# A nanobody against a cyanobacterial SPOR domain-containing protein

The starting design was a 117-residue nanobody set against the strands and neighboring loops of a SPOR domain-containing protein from Cyanophyceae, possibly one domain of it. Every structure here was modelled, and every verdict on binding came from a calculated assessment of the interface, not an experiment.

Target: MVGNLNLDPSLTTQFSILKKGSFKSCHIYLPGLPKPVGAIAYGGRYYSCVRFYTDFDSAQRGAQRLIERGNPILLTQVPKGLILWVFEPDARVA

Starting nanobody: EVQLVESGGGLVQTGGSLRLSCTASGSISDFLMIGWYRQVPGTQYELVAGITSNGRIDYEDSVKGRFTISRDNAKNTLYLQMNSLKPEDTGMYYCAGVGLSTSISSWGQGTQVTVSS

Folding the sequences together gives this model.
Amino acid sequence: MVGNLNLDPSLTTQFSILKKGSFKSCHIYLPGLPKPVGAIAYGGRYYSCVRFYTDFDSAQRGAQRLIERGNPILLTQVPKGLILWVFEPDARVA
Amino acid sequence: EVQLVESGGGLVQTGGSLRLSCTASGSISDFLMIGWYRQVPGTQYELVAGITSNGRIDYEDSVKGRFTISRDNAKNTLYLQMNSLKPEDTGMYYCAGVGLSTSISSWGQGTQVTVSS
């Protein structure tokens, strides 16, 4: 179903690809984890790292799988690739 | 920037085992994600196994059950235990990660794994 998004150029722009400086690094507590973990803050939400990808096509497929499962995601661009982040609704700032 | 140095590669027969090590110049516990990637020359890098800061561990499907990623924070070292090796596992293995500032991950020179028939 969501696979049709790859056939429409306007749908490939639905992924937010953030540049350095548009988000803030932080630490958050997640349920069930005793120590805080690294995260980013963007748009009043907190996101945890899912995976680092070396190419856009792989990152797009990973992002689409999370979106199909109802997870808000972000992509951040770094010199050697892309980082996929997932929204953590139960995060608490450390 | 944290530097990563890979070691432990070598030549091994099919069915054999190897343990790769990746030593960091800084605290390995500060990575948002750190993992092992492999490449056959002329191909894209493939994630083999990774650990995120929240403890999520991911394996590429073809290595699940055979490879185990682990870390020793006191030694700032990431490990990859590779069992039941196959010729398809042959490649250059790199340790790579993303720091807490979302700074550039470093890739070392890599360590060659060659699995003979």
């Amino acid at each position: 179903m969501v696979g049709n998004l790859n056939l429409d150029p306007s749908l490939t722009t639905q992924f937010s690809i953030l540049k350095k400086g548009s988000f803030k690094s932080c630490h958050i507590y997640l349920p069930g984890l005793p120590k805080p973990v690294g995260a980013i803050a963007y748009g009043g939400r907190y996101y945890s790292c899912v995976r680092f990808y070396t190419d856009f096509d792989s990152a797009q497929r990973g992002a689409q799988r999370l979106i199909e499962r109802g997870n808000p995601i972000l992509l951040t661009q770094v010199p050697k690739g892309l980082i996929l982040w997932v929204f953590e609704p139960d995060a608490r700032v450390a | 920037e944290v530097q990563l140095v890979e070691s432990g590669g070598g030549l091994v027969q099919t069915g054999g085992s190897l343990r790769l090590s990746c030593t960091a110049s800084g605290s390995i516990s500060d990575f948002l994600m750190i993992g092992w990637y492999r490449q056959v020359p002329g191909t894209q890098y493939e994630l083999v196994a990774g650990i995120t800061s929240n403890g999520r561990i991911d394996y590429e499907d073809s290595v699940k059950g055979r490879f185990t990623i682990s870390r020793d924070n006191a030694k700032n070292t990431l490990y990859l235990q590779m069992n039941s090796l196959k010729p398809e596992d042959t490649g250059m293995y790199y340790c790579a990660g993303v720091g807490l500032s979302t700074s550039i991950s470093s890739w070392g020179q890599g360590t060659q794994v060659t699995v003979s028939s």

Numbering runs sequentially along each chain, without an antibody scheme. The binder's framework residues Y37, Q44, Y45, L47 and W107 covered target R51, F52, T54, D55 and K80. In CDR1, L32 lay against target G38, C49 and W85. CDR2 met target V37 and R51, while CDR3 reached target F23, S25, H27, F52, P79, I83 and W85. Each candidate was compared with the parent, the best design up to that point.

## 1. N54S

N54S, in CDR2, was predicted to improve binding and was kept. Asparagine had rested on target V37, whereas serine only grazed target L30, L33 and V37. Binder M33 gained contact with target R51 and F52, though CDR3 lost a hydrogen bond to target S25. A smaller side chain may have let the binder settle differently.

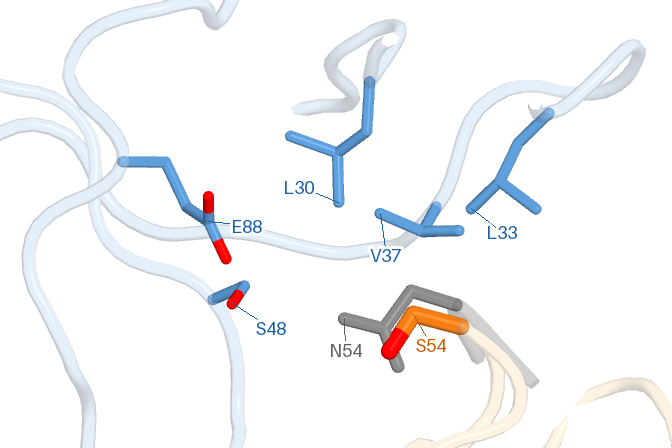
N54S near target L30, L33 and V37, with the old side chain gray, the new one orange and target residues blue. Each close-up shows one of several predicted models, with close polar atoms joined by dashes; some don't hold up in repeat predictions, and the text doesn't count them.

## 2. S53N, S103D, I104Y and S105Q

These four replacements together ranked higher, giving a new parent. Binder N53 pressed more closely on target V37. Where serines had made no lasting contact, D103 formed a salt bridge with target K20, and Q105 reached target F52 and hydrogen-bonded to the backbone of target P79. Y104 stayed clear. Charge pairing and longer reach plausibly helped, but no replacement was isolated.

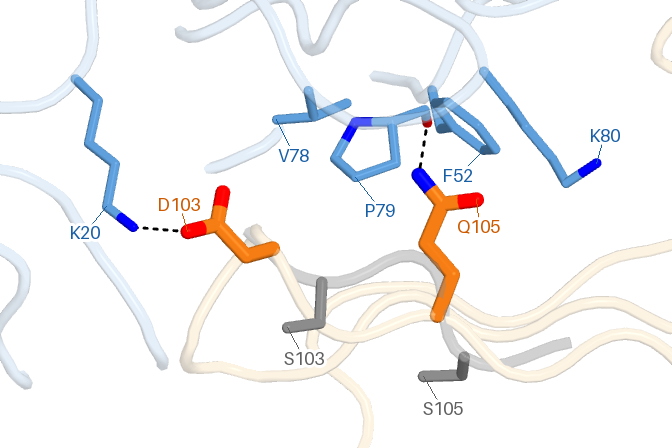
S105Q and S103D near target K20, F52 and P79.

## 3. L32Y and L100S

The calculation favored L32Y with L100S, and both were carried forward. Tyrosine met the same target residues as leucine: G38, C49 and W85. Position 100 remained peripheral, brushing target S25. An aromatic ring might cover this largely nonpolar patch better, but the contacts alone did not explain the gain.

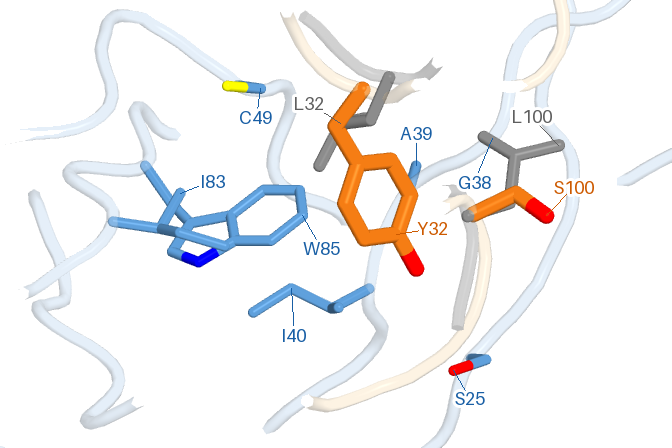
L32Y and L100S near target S25, G38, C49 and W85.

## 4. Y32L and Q105S

Restoring two starting residues, Y32L and Q105S, gave a candidate expected to be a much weaker binder. Leucine kept tyrosine's partners and added target I83. Serine preserved the hydrogen bond to target P79 but no longer lay against that residue. Either the ring or glutamine's length could have been missed.

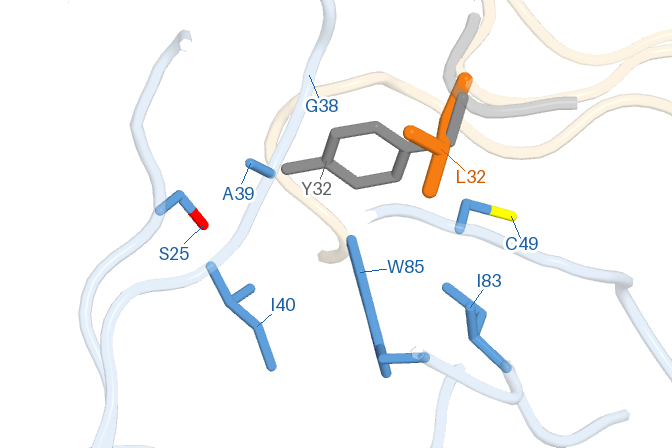
Y32L near target G38, C49, I83 and W85.

## 5. V98L and Q105Y

V98L with Q105Y ranked far lower. In the parent, V98 sat against target F52 and I83, and Q105 bonded to target P79. The candidate could not be placed reliably, so crowding by the larger side chains remained a guess.

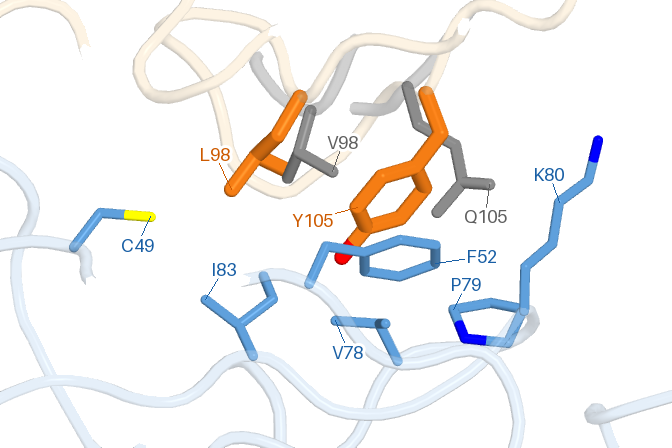
Q105Y and V98L near target F52, P79 and I83.

## 6. R56N

R56N alone was predicted to be severely damaging. Arginine had lain against target V50, a contact asparagine did not sustain, and binder T52 lost touch with target C49. Arginine's long aliphatic stem probably suited the valine, with its charge near target E88.

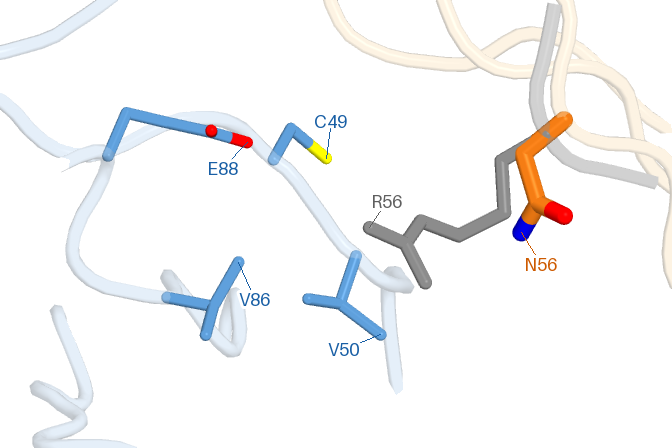
R56N near target C49, V50 and E88.

## 7. T52V and S54Y

The calculation strongly disfavored T52V with S54Y. Valine kept threonine's contact with target V50 but not C49, while tyrosine leaned on target L33 and V37, which serine had only skimmed. New hydrogen bonds appeared, but binder N53 lost its bond to target G38, and R56 its packing on target V50. Either replacement may have displaced CDR2.

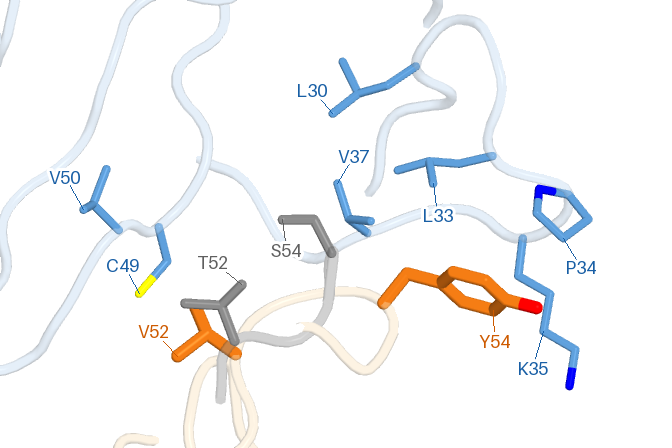
S54Y and T52V near target L33, V37, C49 and V50.

## 8. S54G

With S54G, the design ranked far below the parent. Glycine, like serine, grazed target L33 and V37, but it missed target L30, and binder W107 lost contact with target T54. These small differences hardly explained the drop; glycine may have made the loop too flexible.

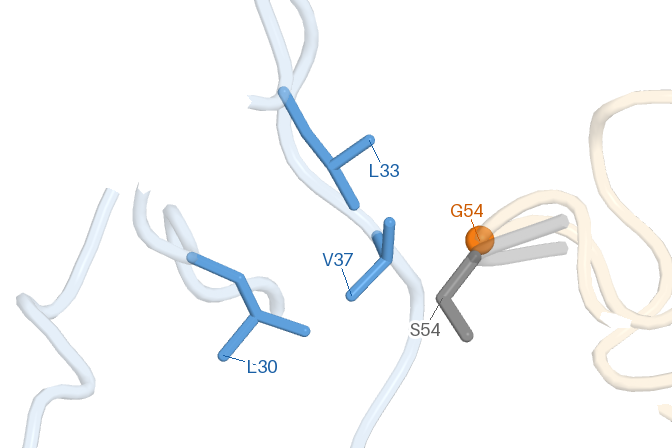
S54G near target L30, L33 and V37.

## 9. N53I and D103G

N53I and D103G together were predicted to impair binding greatly. N53 had touched target V37 and hydrogen-bonded to the backbone of target G38, and D103 had rested on target P79. Isoleucine's side chain cannot form such a bond, but without a dependable model of the complex the cause stayed open.

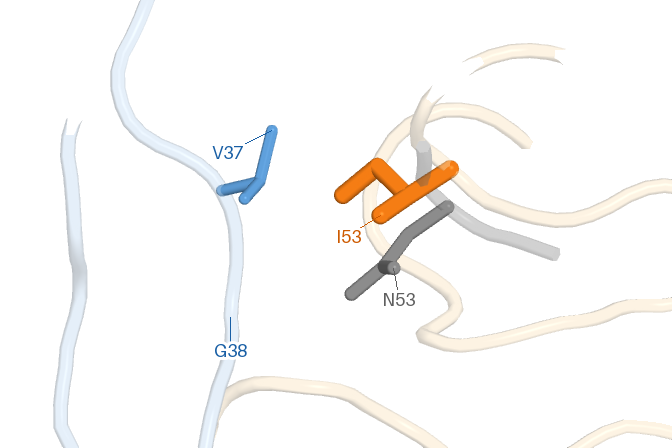
N53I near target V37 and G38.

## 10. T52S

T52S was expected to give a weaker binder. Threonine had fitted against target C49 and V50, which serine scarcely reached. Since both carry a hydroxyl, threonine's methyl group probably supplied the useful packing.

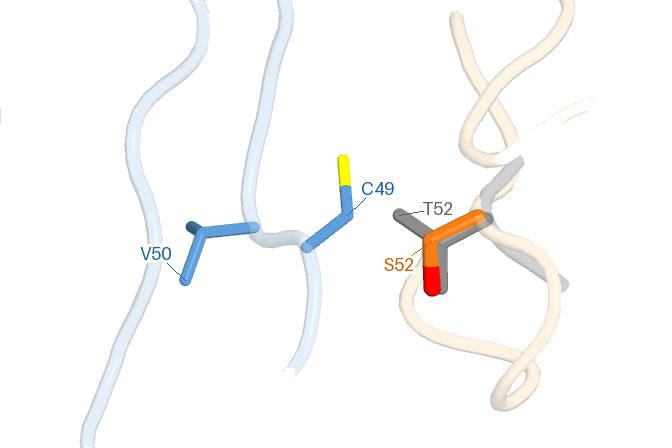
T52S near target C49 and V50.

## 11. D103T

D103T was predicted to be tolerated, ranking about level with the parent, which was retained. Aspartate here lay against target P79 rather than pairing with target K20, and threonine had no lasting partner. That proline contact apparently contributed little.

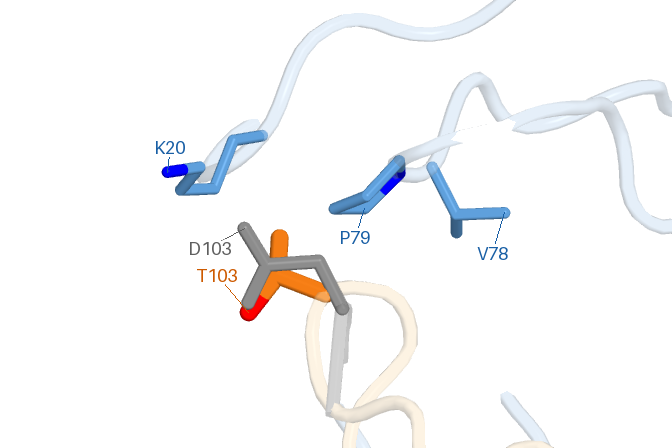
D103T near target K20, V78 and P79.

## 12. R56W

The calculation weighed heavily against R56W. Tryptophan made only glancing contact with target V50, where arginine had packed. Bulk apparently could not substitute for a long, flexible, positive side chain.

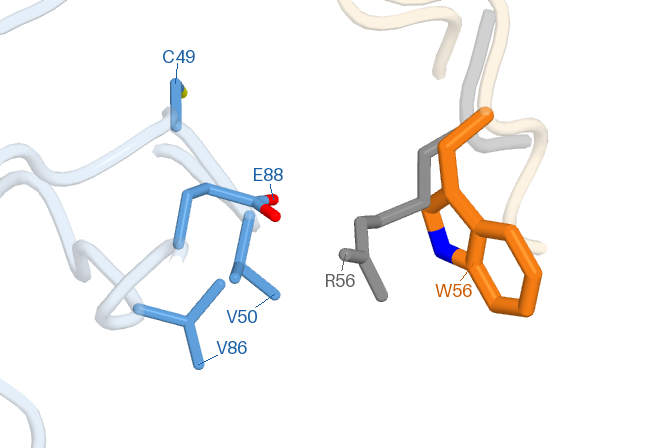
R56W near target V50, V86 and E88.

## 13. Y32S, R56K, T102S and D103G

This set of four ranked much lower. It shortened the side chains that had met target G38, C49 and W85 (Y32), V50 (R56), K20 (T102) and P79 (D103). No convincing binding arrangement emerged, and the losses could not be separated.

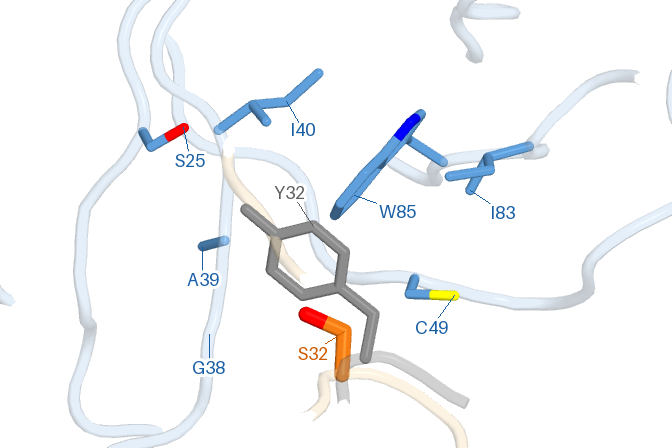
Y32S near target G38, C49 and W85.

## 14. R56Y, D58E, T102P and D103W

Together, these replacements were predicted to be highly damaging. W103 spread over target F23, V78, I83 and W85, and E58 preserved aspartate's salt bridge with target R51. However, P102 lost contact with target K20, and Y56 only brushed target V50. The latter echoed R56W, suggesting that new hydrophobic contact did not compensate for losing arginine.

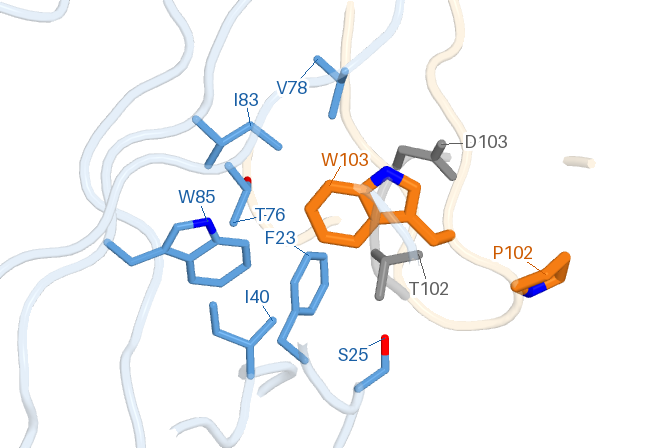
D103W and T102P near target F23, V78, I83 and W85, with the old binder laid onto the new pose.

## 15. N53W and D103R

A far weaker binder was expected from N53W with D103R. Tryptophan touched target H27, V37 and G38 but gave up asparagine's hydrogen bond. R103 left target P79 and brought a positive charge close to target K20, while binder R56 slipped off target V50. Repulsion and a disturbed CDR2 were both plausible causes.

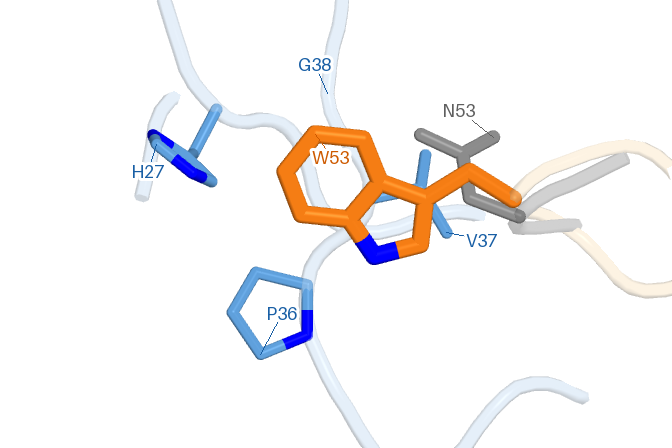
N53W near target H27, V37 and G38.

## 16. S101A

S101A was predicted to be advantageous and became the parent. Serine had lacked a stable partner, whereas alanine nestled against target F23 and W85, its backbone hydrogen-bonding to target T76. Binder Q105 also regained target F52. Removing the hydroxyl probably let CDR3 settle against these aromatic rings.

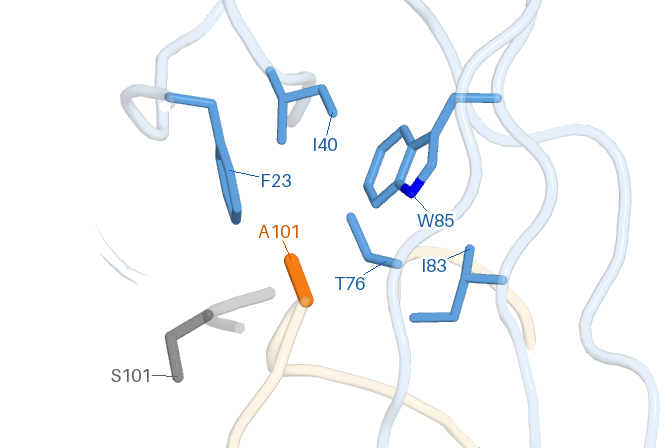
S101A near target F23, T76 and W85, with the old binder laid onto the new pose.

## 17. M33L, S100L, D103Q and Q105D

This combination was sharply disfavored by the calculation. L33 added contact with target C49, and L100 reached target H27. But Q103 lacked the salt bridge that the parent's D103 made with target K20, and D105 lacked glutamine's hydrogen bond to the backbone of target K80. Binder A101 also lost target F23 and T76, suggesting that CDR3 had shifted.

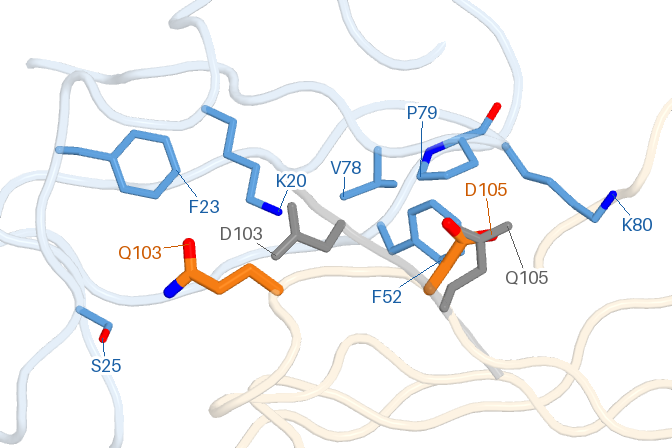
Q105D and D103Q near target K20, F52, P79 and K80.

## The best design and what the target favors

Candidate 16 was the best overall, ranking far above the start with a confidently predicted interface. It carried L32Y, S53N, N54S, L100S, S101A, S103D, I104Y and S105Q.

Final nanobody: EVQLVESGGGLVQTGGSLRLSCTASGSISDFYMIGWYRQVPGTQYELVAGITNSGRIDYEDSVKGRFTISRDNAKNTLYLQMNSLKPEDTGMYYCAGVGSATDYQSWGQGTQVTVSS

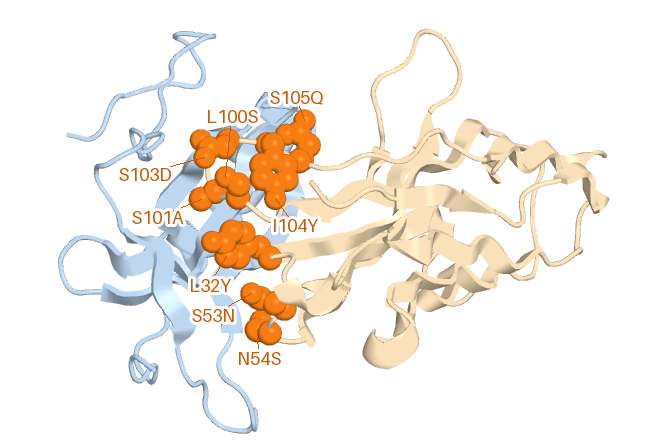
The final complex, with the target pale blue, the binder pale orange and side chains that differ from the start as orange spheres.

The predictions favored a binder that covered the target's exposed nonpolar side chains and hydrogen-bonded to its backbone. Binder Y37, Y45 and W107 held the region around target F52 and T54, though they were never varied. The clearest preferences were in CDR2 and CDR3: threonine at 52 against target C49 and V50, serine at 54, arginine at 56 along target V50 and paired with target E88, and a small nonpolar alanine at 101 against target F23 and W85.

Support came only from combined replacements for tyrosine at 32 over target G38, C49 and W85, asparagine at 53 bonding to target G38, valine at 98 against target F52 and I83, and glutamine at 105 beside target P79 and K80. Aspartate at 103 could pair with target K20, although threonine was tolerated in an earlier parent.

The predictions argued against glycine at 54, serine at 52, short or aromatic residues at 56 and, less certainly, positive charge near target K20. Larger side chains that added contacts at the expense of existing ones were repeatedly part of lower-ranked designs.